The target was tubulin-specific chaperone A from a fungus of the family Russulaceae, a protein that assists in tubulin folding. The site lay mostly on its helices and extended to the tail at the end of the chain.

Target sequence: MSDSAATRRQLKIKAGVVKRYQKELALYRTEVVENERKLRSFTDTAASTNEGESWDVRNAASLVRESENMVRDTTTRLERAAGELEDLLKSAKRNAELEQDPQLRNAETVLAAVSSA

The binder was a nanobody of 124 residues, starting as: QVKLEESGGGSVQTGGSLRLTCAASGRTFRLYAVGWFRQAPGKEREFVSGINWGDDSTGYADSVKGRFTISRDNAKNTVDLQMNSLKPEDTAIYYCAALVVGTIRPDPSAYDYWGQGTQVTVSS

Predicted structure:
């Protein structure tokens, strides 16, 4: 197996990891929004009825906290994965055989998506 | 780890303007909420302004509304606070803070990363 083939395979793998964490981050951010809506709803109901709905409020608050932690964890993992892909990309660009390779261009696209709006 | 660095502080007369910049390291800074906080001597840190991830919607403390404007430049990895019509009561150390969750909060304890602060002094 050539050195170029090994590098091409690693570019594909590491770009895939970055893309997966981006998708996971979007899902967890959606969960935070949904869990905050539930917490507001239970909090409003508890205030208006003045009844023992503390379990629903506590459960909803726990879900907000858990989904927020998943956002933090996933963002940390995304930062690490993007850094590893960037380091590999720098190395791969020194190889003339890879300069126009589709996997090198894909890695550039994946990294640009992490950095831009 | 995100590193934050504030710049643009200094001394100015009442009615003057300053522009603070928070520069960040890291590829995911655009995904964070960013807040500006300030702390005057003998007082608690208080929320000044913030900008949400994504749509860059903003929030302001009542005491600065209409005078301060927050903006984000994702290409430069910076968040700026334009401070106009400065008053002596704006004198404080100003801190930039980032919140990975992405939605601004007025509570400083919610924020994950902090800069070291920059002094703003407004004289009479």
């Amino acid at each position: 197996m050539s050195d170029s083939a090994a590098t091409r395979r690693q570019l594909k793998i590491k770009a895939g990891v970055v893309k997966r964490y981006q998708k996971e981050l979007a899902l967890y951010r959606t969960e935070v929004v949904e869990n905050e809506r539930k917490l507001r709803s239970f909090t409003d109901t508890a205030a208006s009825t003045n009844e023992g709905e503390s379990w629903d409020v506590r459960n909803a608050a726990s879900l907000v906290r858990e989904s927020e932690n998943m956002v933090r964890d996933t963002t940390t993992r995304l930062e690490r994965a993007a850094g590893e892909l960037e380091d590999l990309l720098k190395s791969a660009k020194r190889n003339a055989e890879l300069e126009q390779d589709p996997q090198l261009r894909n890695a550039e696209t994946v990294l640009a998506a992490v950095s831009s709006a | 780890q995100v590193k934050l660095e504030e710049s643009g502080g200094g001394s100015v007369q009442t009615g003057g303007s300053l522009r603070l910049t928070c520069a960040a390291s890291g590829r995911t800074f655009r995904l964070y909420a960013v807040g500006w906080f300030r702390q005057a001597p003998g007082k608690e840190r208080e929320f000044v302004s913030g900008i949400n991830w994504g749509d860059d919607s903003t929030g302001y403390a009542d005491s600065v509304k209409g005078r301060f404007t927050i903006s984000r430049d994702n290409a430069k990895n910076t968040v700026d606070l334009q401070m106009n019509s400065l008053k002596p009561e704006d004198t404080a150390i100003y801190y930039c803070a980032a919140l990975v969750v992405g939605t601004i909060r007025p509570d400083p304890s919610a924020y994950d990363y902090w800069g070291q602060g920059t002094q703003v002094t407004v004289s009479s």

Residues are numbered sequentially along each chain, not by an antibody scheme. Each variant was made from the best design so far, called the parent, and all mutations were in the binder. Every structure, gain and loss described here was computed, not measured.

## Variant 1: D112S

Predicted binding placed D112S below the parent. Asp112, in the binder's CDR3 loop, had formed a salt bridge with target Arg72. The serine variant could not be placed reliably on the target, so the missing negative charge is only a plausible explanation.

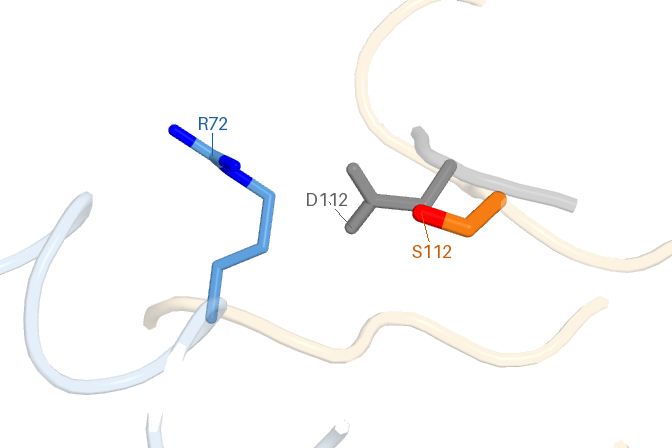
D112S beside target Arg72, with the old side chain in gray, the new one in orange and the target in blue. Only one of the repeated predictions is pictured each time, with dashes for its possible hydrogen bonds; the text counts only contacts that most of the models share.

## Variant 2: D112N

D112N was predicted to reduce affinity, and again no dependable model of the complex emerged. Asparagine is about the size of aspartate but neutral, which suggested that target Arg72 favored a charged partner over a merely polar one. The binder kept Asp112.

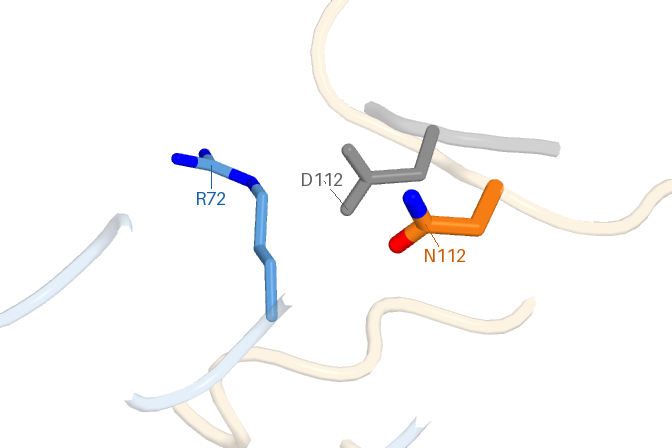
D112N beside target Arg72.

## Variant 3: W53R

Next came W53R in CDR2, which enhanced predicted binding and became the parent. Both side chains lay against target Arg29, and arginine put two positive charges close together, so this contact did not readily explain the gain.

Changes elsewhere may have helped. Binder Leu31 gained hydrophobic contacts with target Leu25 and Leu78, and binder Arg30 met target Val114, although binder Arg105 lost its salt bridge to target Glu36.

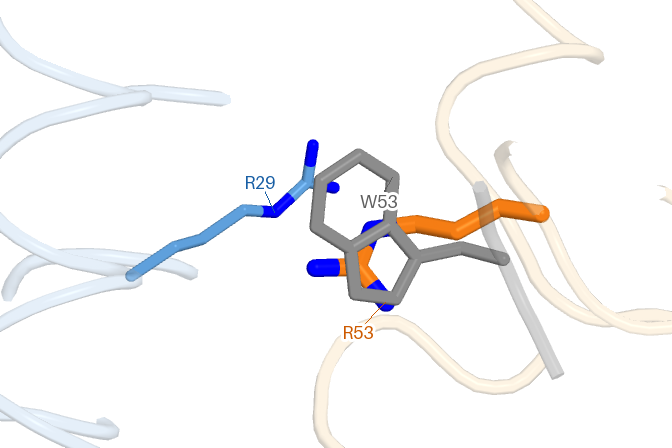
W53R beside target Arg29.

## Variant 4: L31R, Y32R and R53S

Swapped into the parent, L31R, Y32R and R53S impaired modelled binding. In CDR1, Arg31 gave up leucine's packing against target Leu25 and Leu78 and reached the tail, while sitting near the positive target Arg29. Binder Arg32 formed a salt bridge with target Glu79 but lost tyrosine's contact with target Thr75, and binder Ser53 made no lasting contact. The new salt bridge apparently could not cover the combined losses.

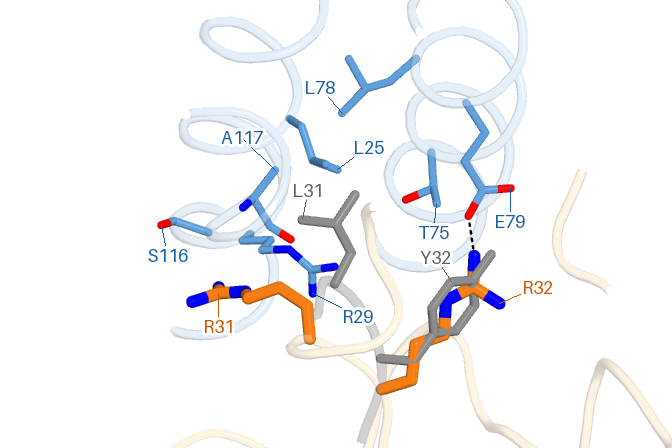
L31R and Y32R among target Leu25, Arg29, Thr75, Leu78, Glu79 and Ala117.

## Variant 5: R30Y and Y113N

The predictions ranked R30Y with Y113N below the parent. In CDR1, Arg30 had hydrogen-bonded to the backbone of target Ala113, Val114 and Ala117. Tyrosine kept only the bond to Val114, perhaps because a rigid ring follows the tail less easily. Binder position 113 had no stable contact before or after, though an indirect effect could not be excluded.

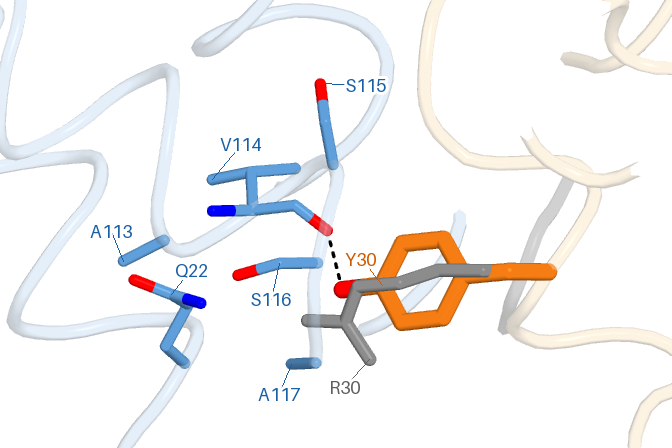
R30Y beside the target stretch from Ala113 to Ala117.

## Variant 6: R30N and T103D

R30N with T103D was computed to enhance affinity, and both were carried forward. The shorter binder Asn30 touched less of the tail, keeping a hydrogen bond to the backbone of target Val114 and contact with target Ser115. Meanwhile, the backbone of binder Arg27 gained a bond to that serine, and binder Val100 met target Thr75. Asp103 in CDR3, like the threonine before it, had no regular partner. Neither mutation could be credited alone.

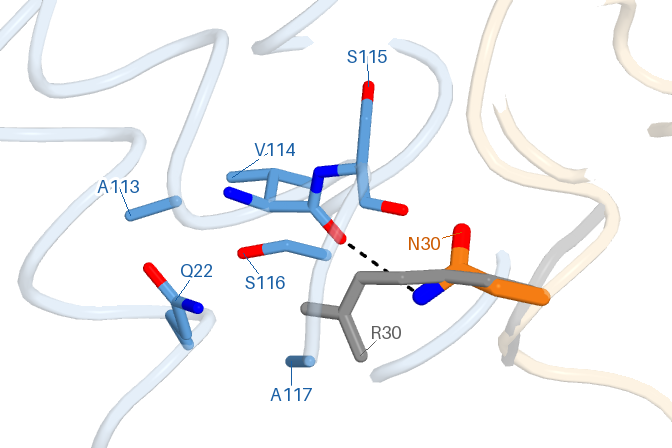
R30N beside target Ala113, Val114, Ser115, Ser116 and Ala117.

## Variant 7: R27L

When R27L was examined, predicted binding diminished. In CDR1, Arg27 had made a salt bridge with target Glu86, rested on target Leu111 and hydrogen-bonded to target Ser115. Leucine, whose side chain has neither charge nor hydrogen-bonding groups, only grazed target Glu79. Losing those polar links probably accounted for the decline.

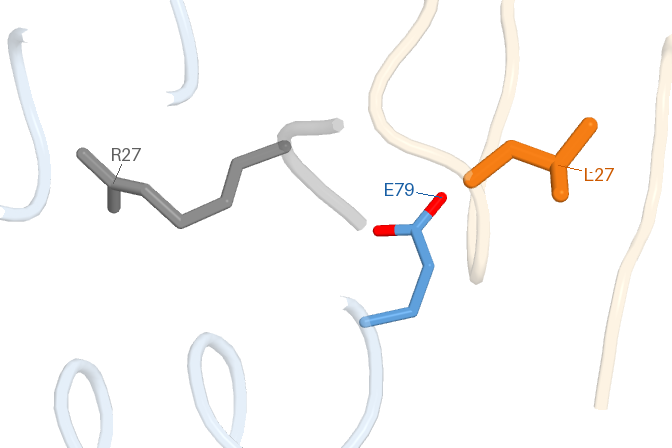
R27L near target Glu79, with the old binder laid onto the new pose.

## Variant 8: N30G and R53W

Introducing N30G and R53W greatly impaired predicted binding. Binder Gly30 lost asparagine's hydrogen bond to target Val114 and merely brushed the tail. Binder Trp53 still lay against target Arg29, but binder Leu31 left target Leu25, reversing a gain seen in variant 3. Binder Tyr32 also lost its hydrogen bond to target Glu79.

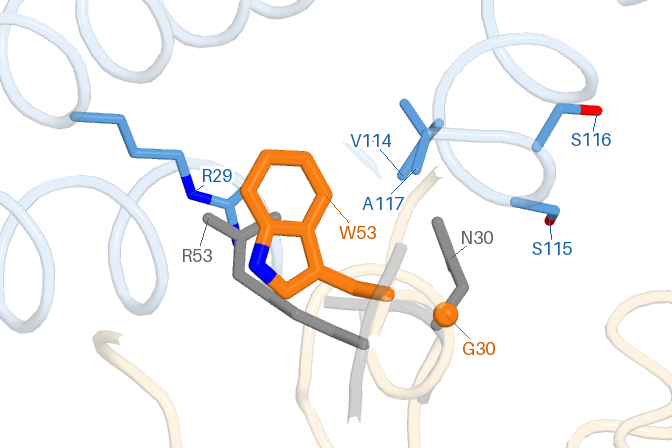
N30G and R53W with target Arg29 and Val114 through Ala117.

## Variant 9: R53S and V101A

Modelling put R53S with V101A far below the parent. Both mutations shortened side chains: binder Ser53 hardly reached target Arg29, and Ala101 in CDR3 kept target Glu68 and Val71 but lost target Arg72. Binder Asn30 also let go of the tail. Thinner packing was a likely cause, with each mutation's share unresolved.

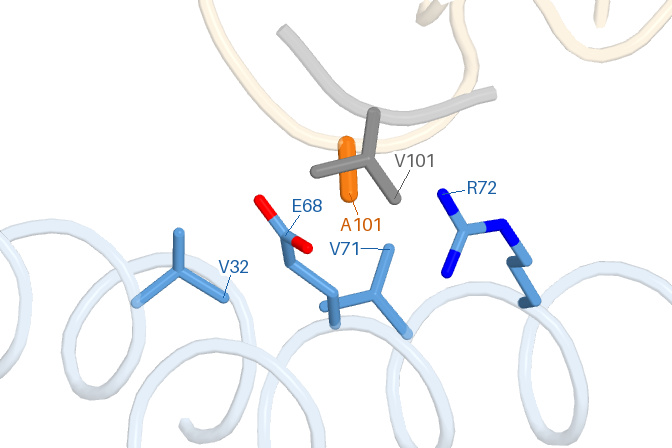
V101A among target Val32, Glu68, Val71 and Arg72.

## Variant 10: V34M and D103S

The estimate for V34M with D103S was reduced affinity. Neither binder position, in CDR1 and CDR3 respectively, held a persistent target contact before or after. Binder Tyr32 lost its packing against target Glu79, possibly through a change in loop shape, but the contacts explained little.

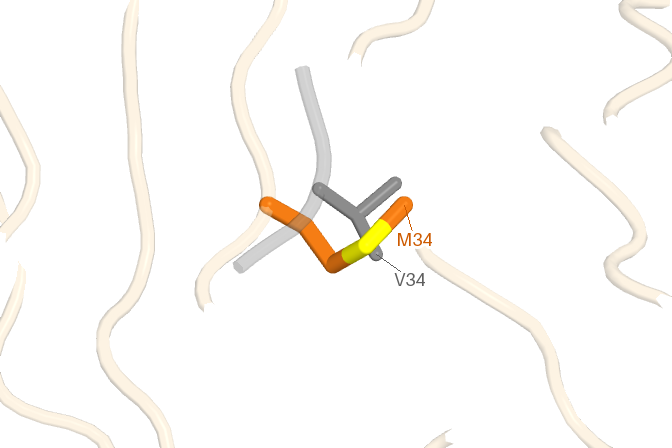
V34M, with no target residue close enough to be drawn.

## Variant 11: T28I

T28I was examined next, and modelled binding fell sharply. In CDR1, Thr28 had hydrogen-bonded to target Glu79. Isoleucine, lacking the hydroxyl, instead pressed against target Glu79 and Val114. Next door, binder Arg27 lost its hold on target Leu111 and Ser115, so the bulkier residue may have both removed a bond and disturbed its neighbor.

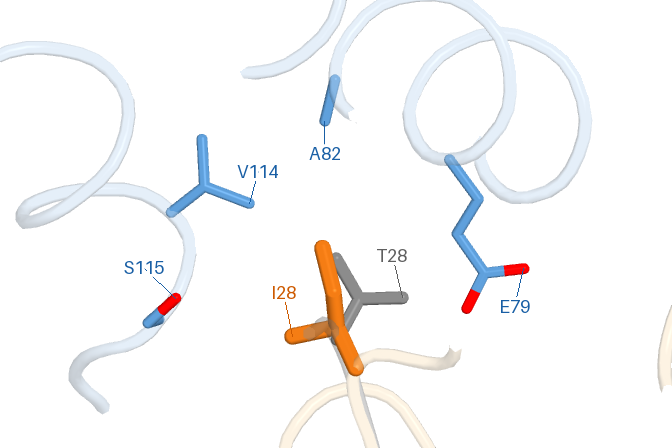
T28I among target Glu79, Ala82, Val114 and Ser115.

## Variant 12: N30G, A33T and R53W

Placed in the parent, N30G, A33T and R53W severely weakened predicted binding. As in variant 8, binder Gly30 lost the bond to target Val114, while binder Trp53 rested on target Arg29. Thr33 in CDR1 found no steady partner, and a new contact between binder Asn74 and target Ser115 was apparently too little to compensate.

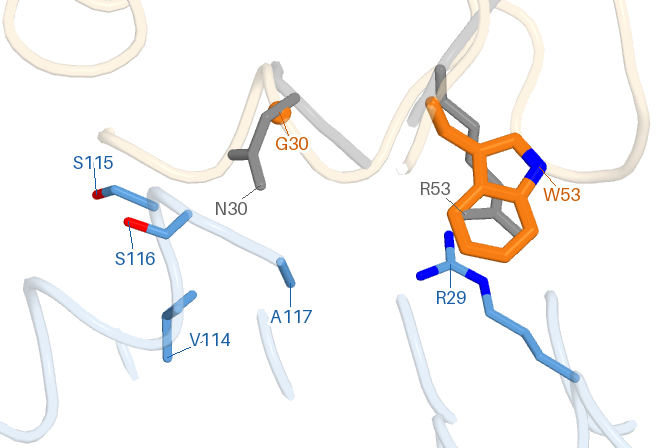
N30G and R53W near target Arg29, Val114, Ser115 and Ala117.

## Variant 13: R53W and D56G

The calculations placed R53W with D56G far below the parent. In CDR2, Arg53 had touched target Arg29, whereas Asp56 had no consistent contact. Glycine can make a loop more flexible, but the variant's position on the target was too uncertain to support a structural explanation.

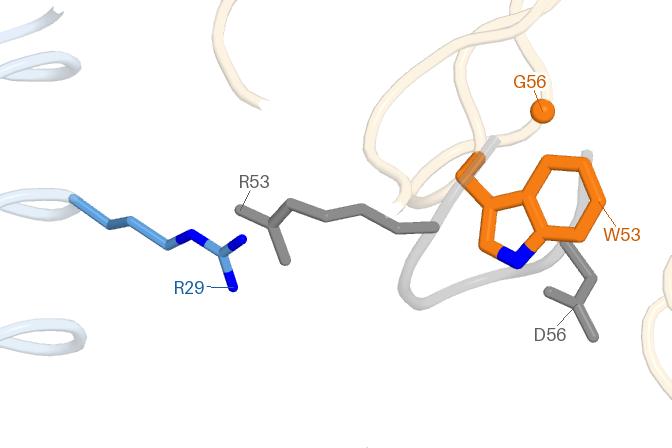
R53W and D56G with target Arg29.

## Variant 14: N30R and R53W

N30R with R53W was predicted to be strongly affinity-reducing. These mutations restored the starting residues opposite the target's tail and its Arg29, leaving T103D as the only difference from the start. No trustworthy pose resulted, which suggested that binder Asp103 could not sustain the earlier gains by itself.

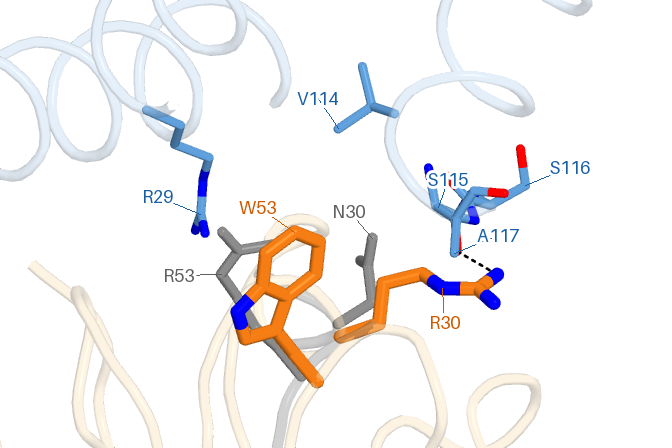
N30R and R53W with target Arg29 and Val114 through Ala117.

## Variant 15: R53W and G54R

Here R53W was paired with G54R, and computed binding was greatly diminished. Binder Trp53 stayed against target Arg29, while binder Arg54 only skimmed target Val33. Binder Leu31 again lost target Leu25, and binder Tyr32 its bond to target Glu79. An arginine one position along CDR2 did not appear to substitute for Arg53.

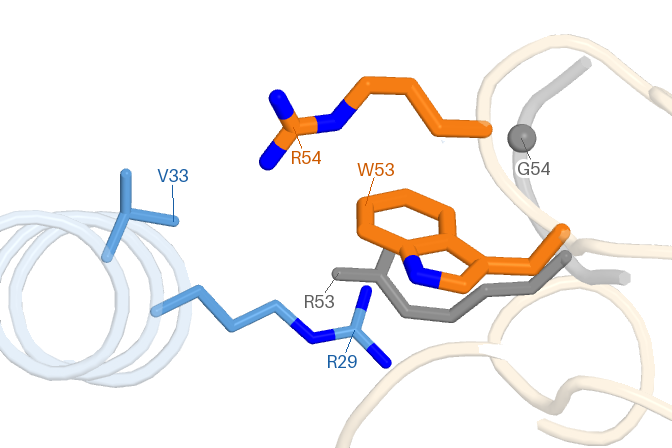
R53W and G54R beside target Arg29 and Val33.

## Variant 16: L31M and D112Y

Swapping in L31M and D112Y impaired predicted binding by a large margin. Binder Met31 retained the packing against target Leu25 and Leu78 but lost a backbone hydrogen bond to target Arg29. Binder Tyr112 touched target Arg72 without the salt bridge. That loss fitted variants 1 and 2, although methionine may also have contributed.

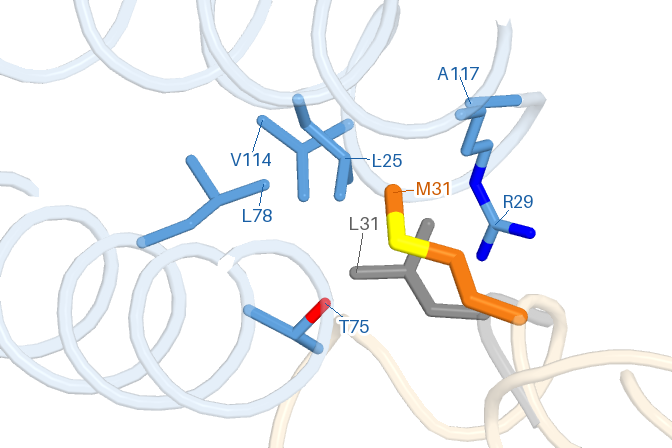
L31M among target Leu25, Arg29, Thr75 and Leu78.

## Variant 17: R27L, T28I and N30K

Predicted binding placed R27L, T28I and N30K together above the parent, and all were kept. Binder Leu27 gave up the salt bridge to target Glu86 and scarcely met the target. Binder Ile28 nestled against target Glu79, Val114 and Ser115, and hydrogen-bonded to that glutamate through its own backbone. Binder Lys30 bonded to the backbone of target Ala113 instead of Val114.

R27L and T28I had each lowered predicted binding alone. Perhaps the isoleucine fitted better once the loop no longer relied on Arg27, or perhaps lysine supported a different arrangement. N30K was never tried alone, so the gain belonged to the combination.

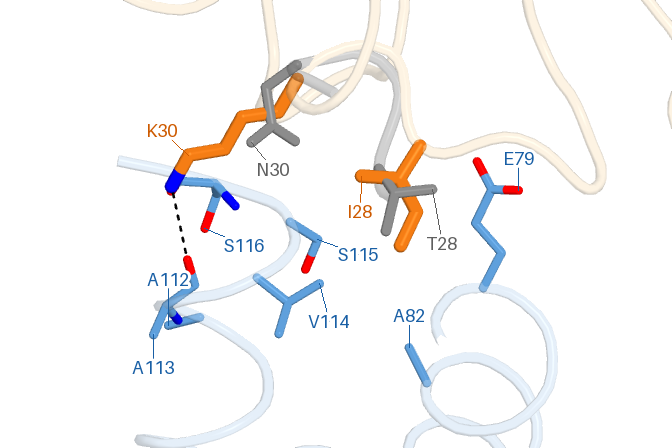
N30K and T28I with target Glu79, Ala113, Val114 and Ser115.

## The final design

Variant 17 was the best overall, with predicted binding far better than at the start. It carried R27L, T28I, R30K, W53R and T103D.

Final sequence: QVKLEESGGGSVQTGGSLRLTCAASGLIFKLYAVGWFRQAPGKEREFVSGINRGDDSTGYADSVKGRFTISRDNAKNTVDLQMNSLKPEDTAIYYCAALVVGDIRPDPSAYDYWGQGTQVTVSS

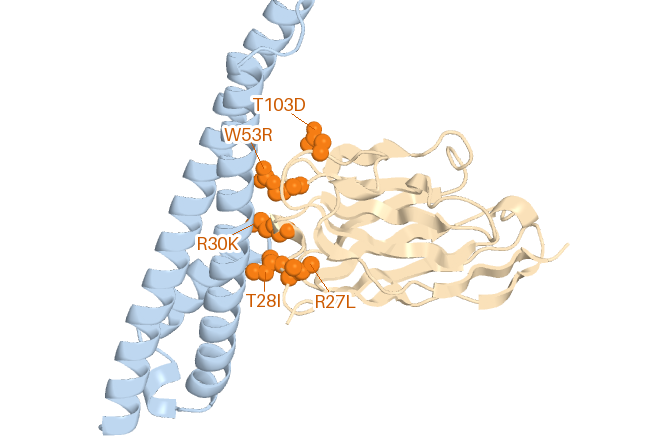
The final complex, with the target in pale blue, the binder in pale orange and side chains that differ from the start as orange spheres.

## What this target wants

In CDR3, the predictions favored a negative charge, Asp112, opposite target Arg72. Binder Val100 and Val101 supplied compact hydrophobic packing along the same helix. In CDR2, they favored Arg53 against target Arg29, despite the like charges.

In CDR1, the preferred design set hydrophobic Leu31 against target Thr75 and Leu78, and used Tyr32 for both packing and a hydrogen bond to target Glu79. Binder position 30 did best with asparagine or lysine, which can donate hydrogen bonds to the backbone near the target's end. Binder positions 27 and 28 worked as polar Arg27 and Thr28, or as hydrophobic Leu27 and Ile28 alongside Lys30.

The predictions argued against neutralizing binder Asp112, returning to Trp53, or making either R27L or T28I alone. Binder Gly30, Tyr30, Ser53, Ala101 and replacements of Leu31 or Tyr32 also fared poorly, though only ever in combinations. Neighboring CDR1 residues were best judged together, since mutations that lost separately could be part of a predicted gain.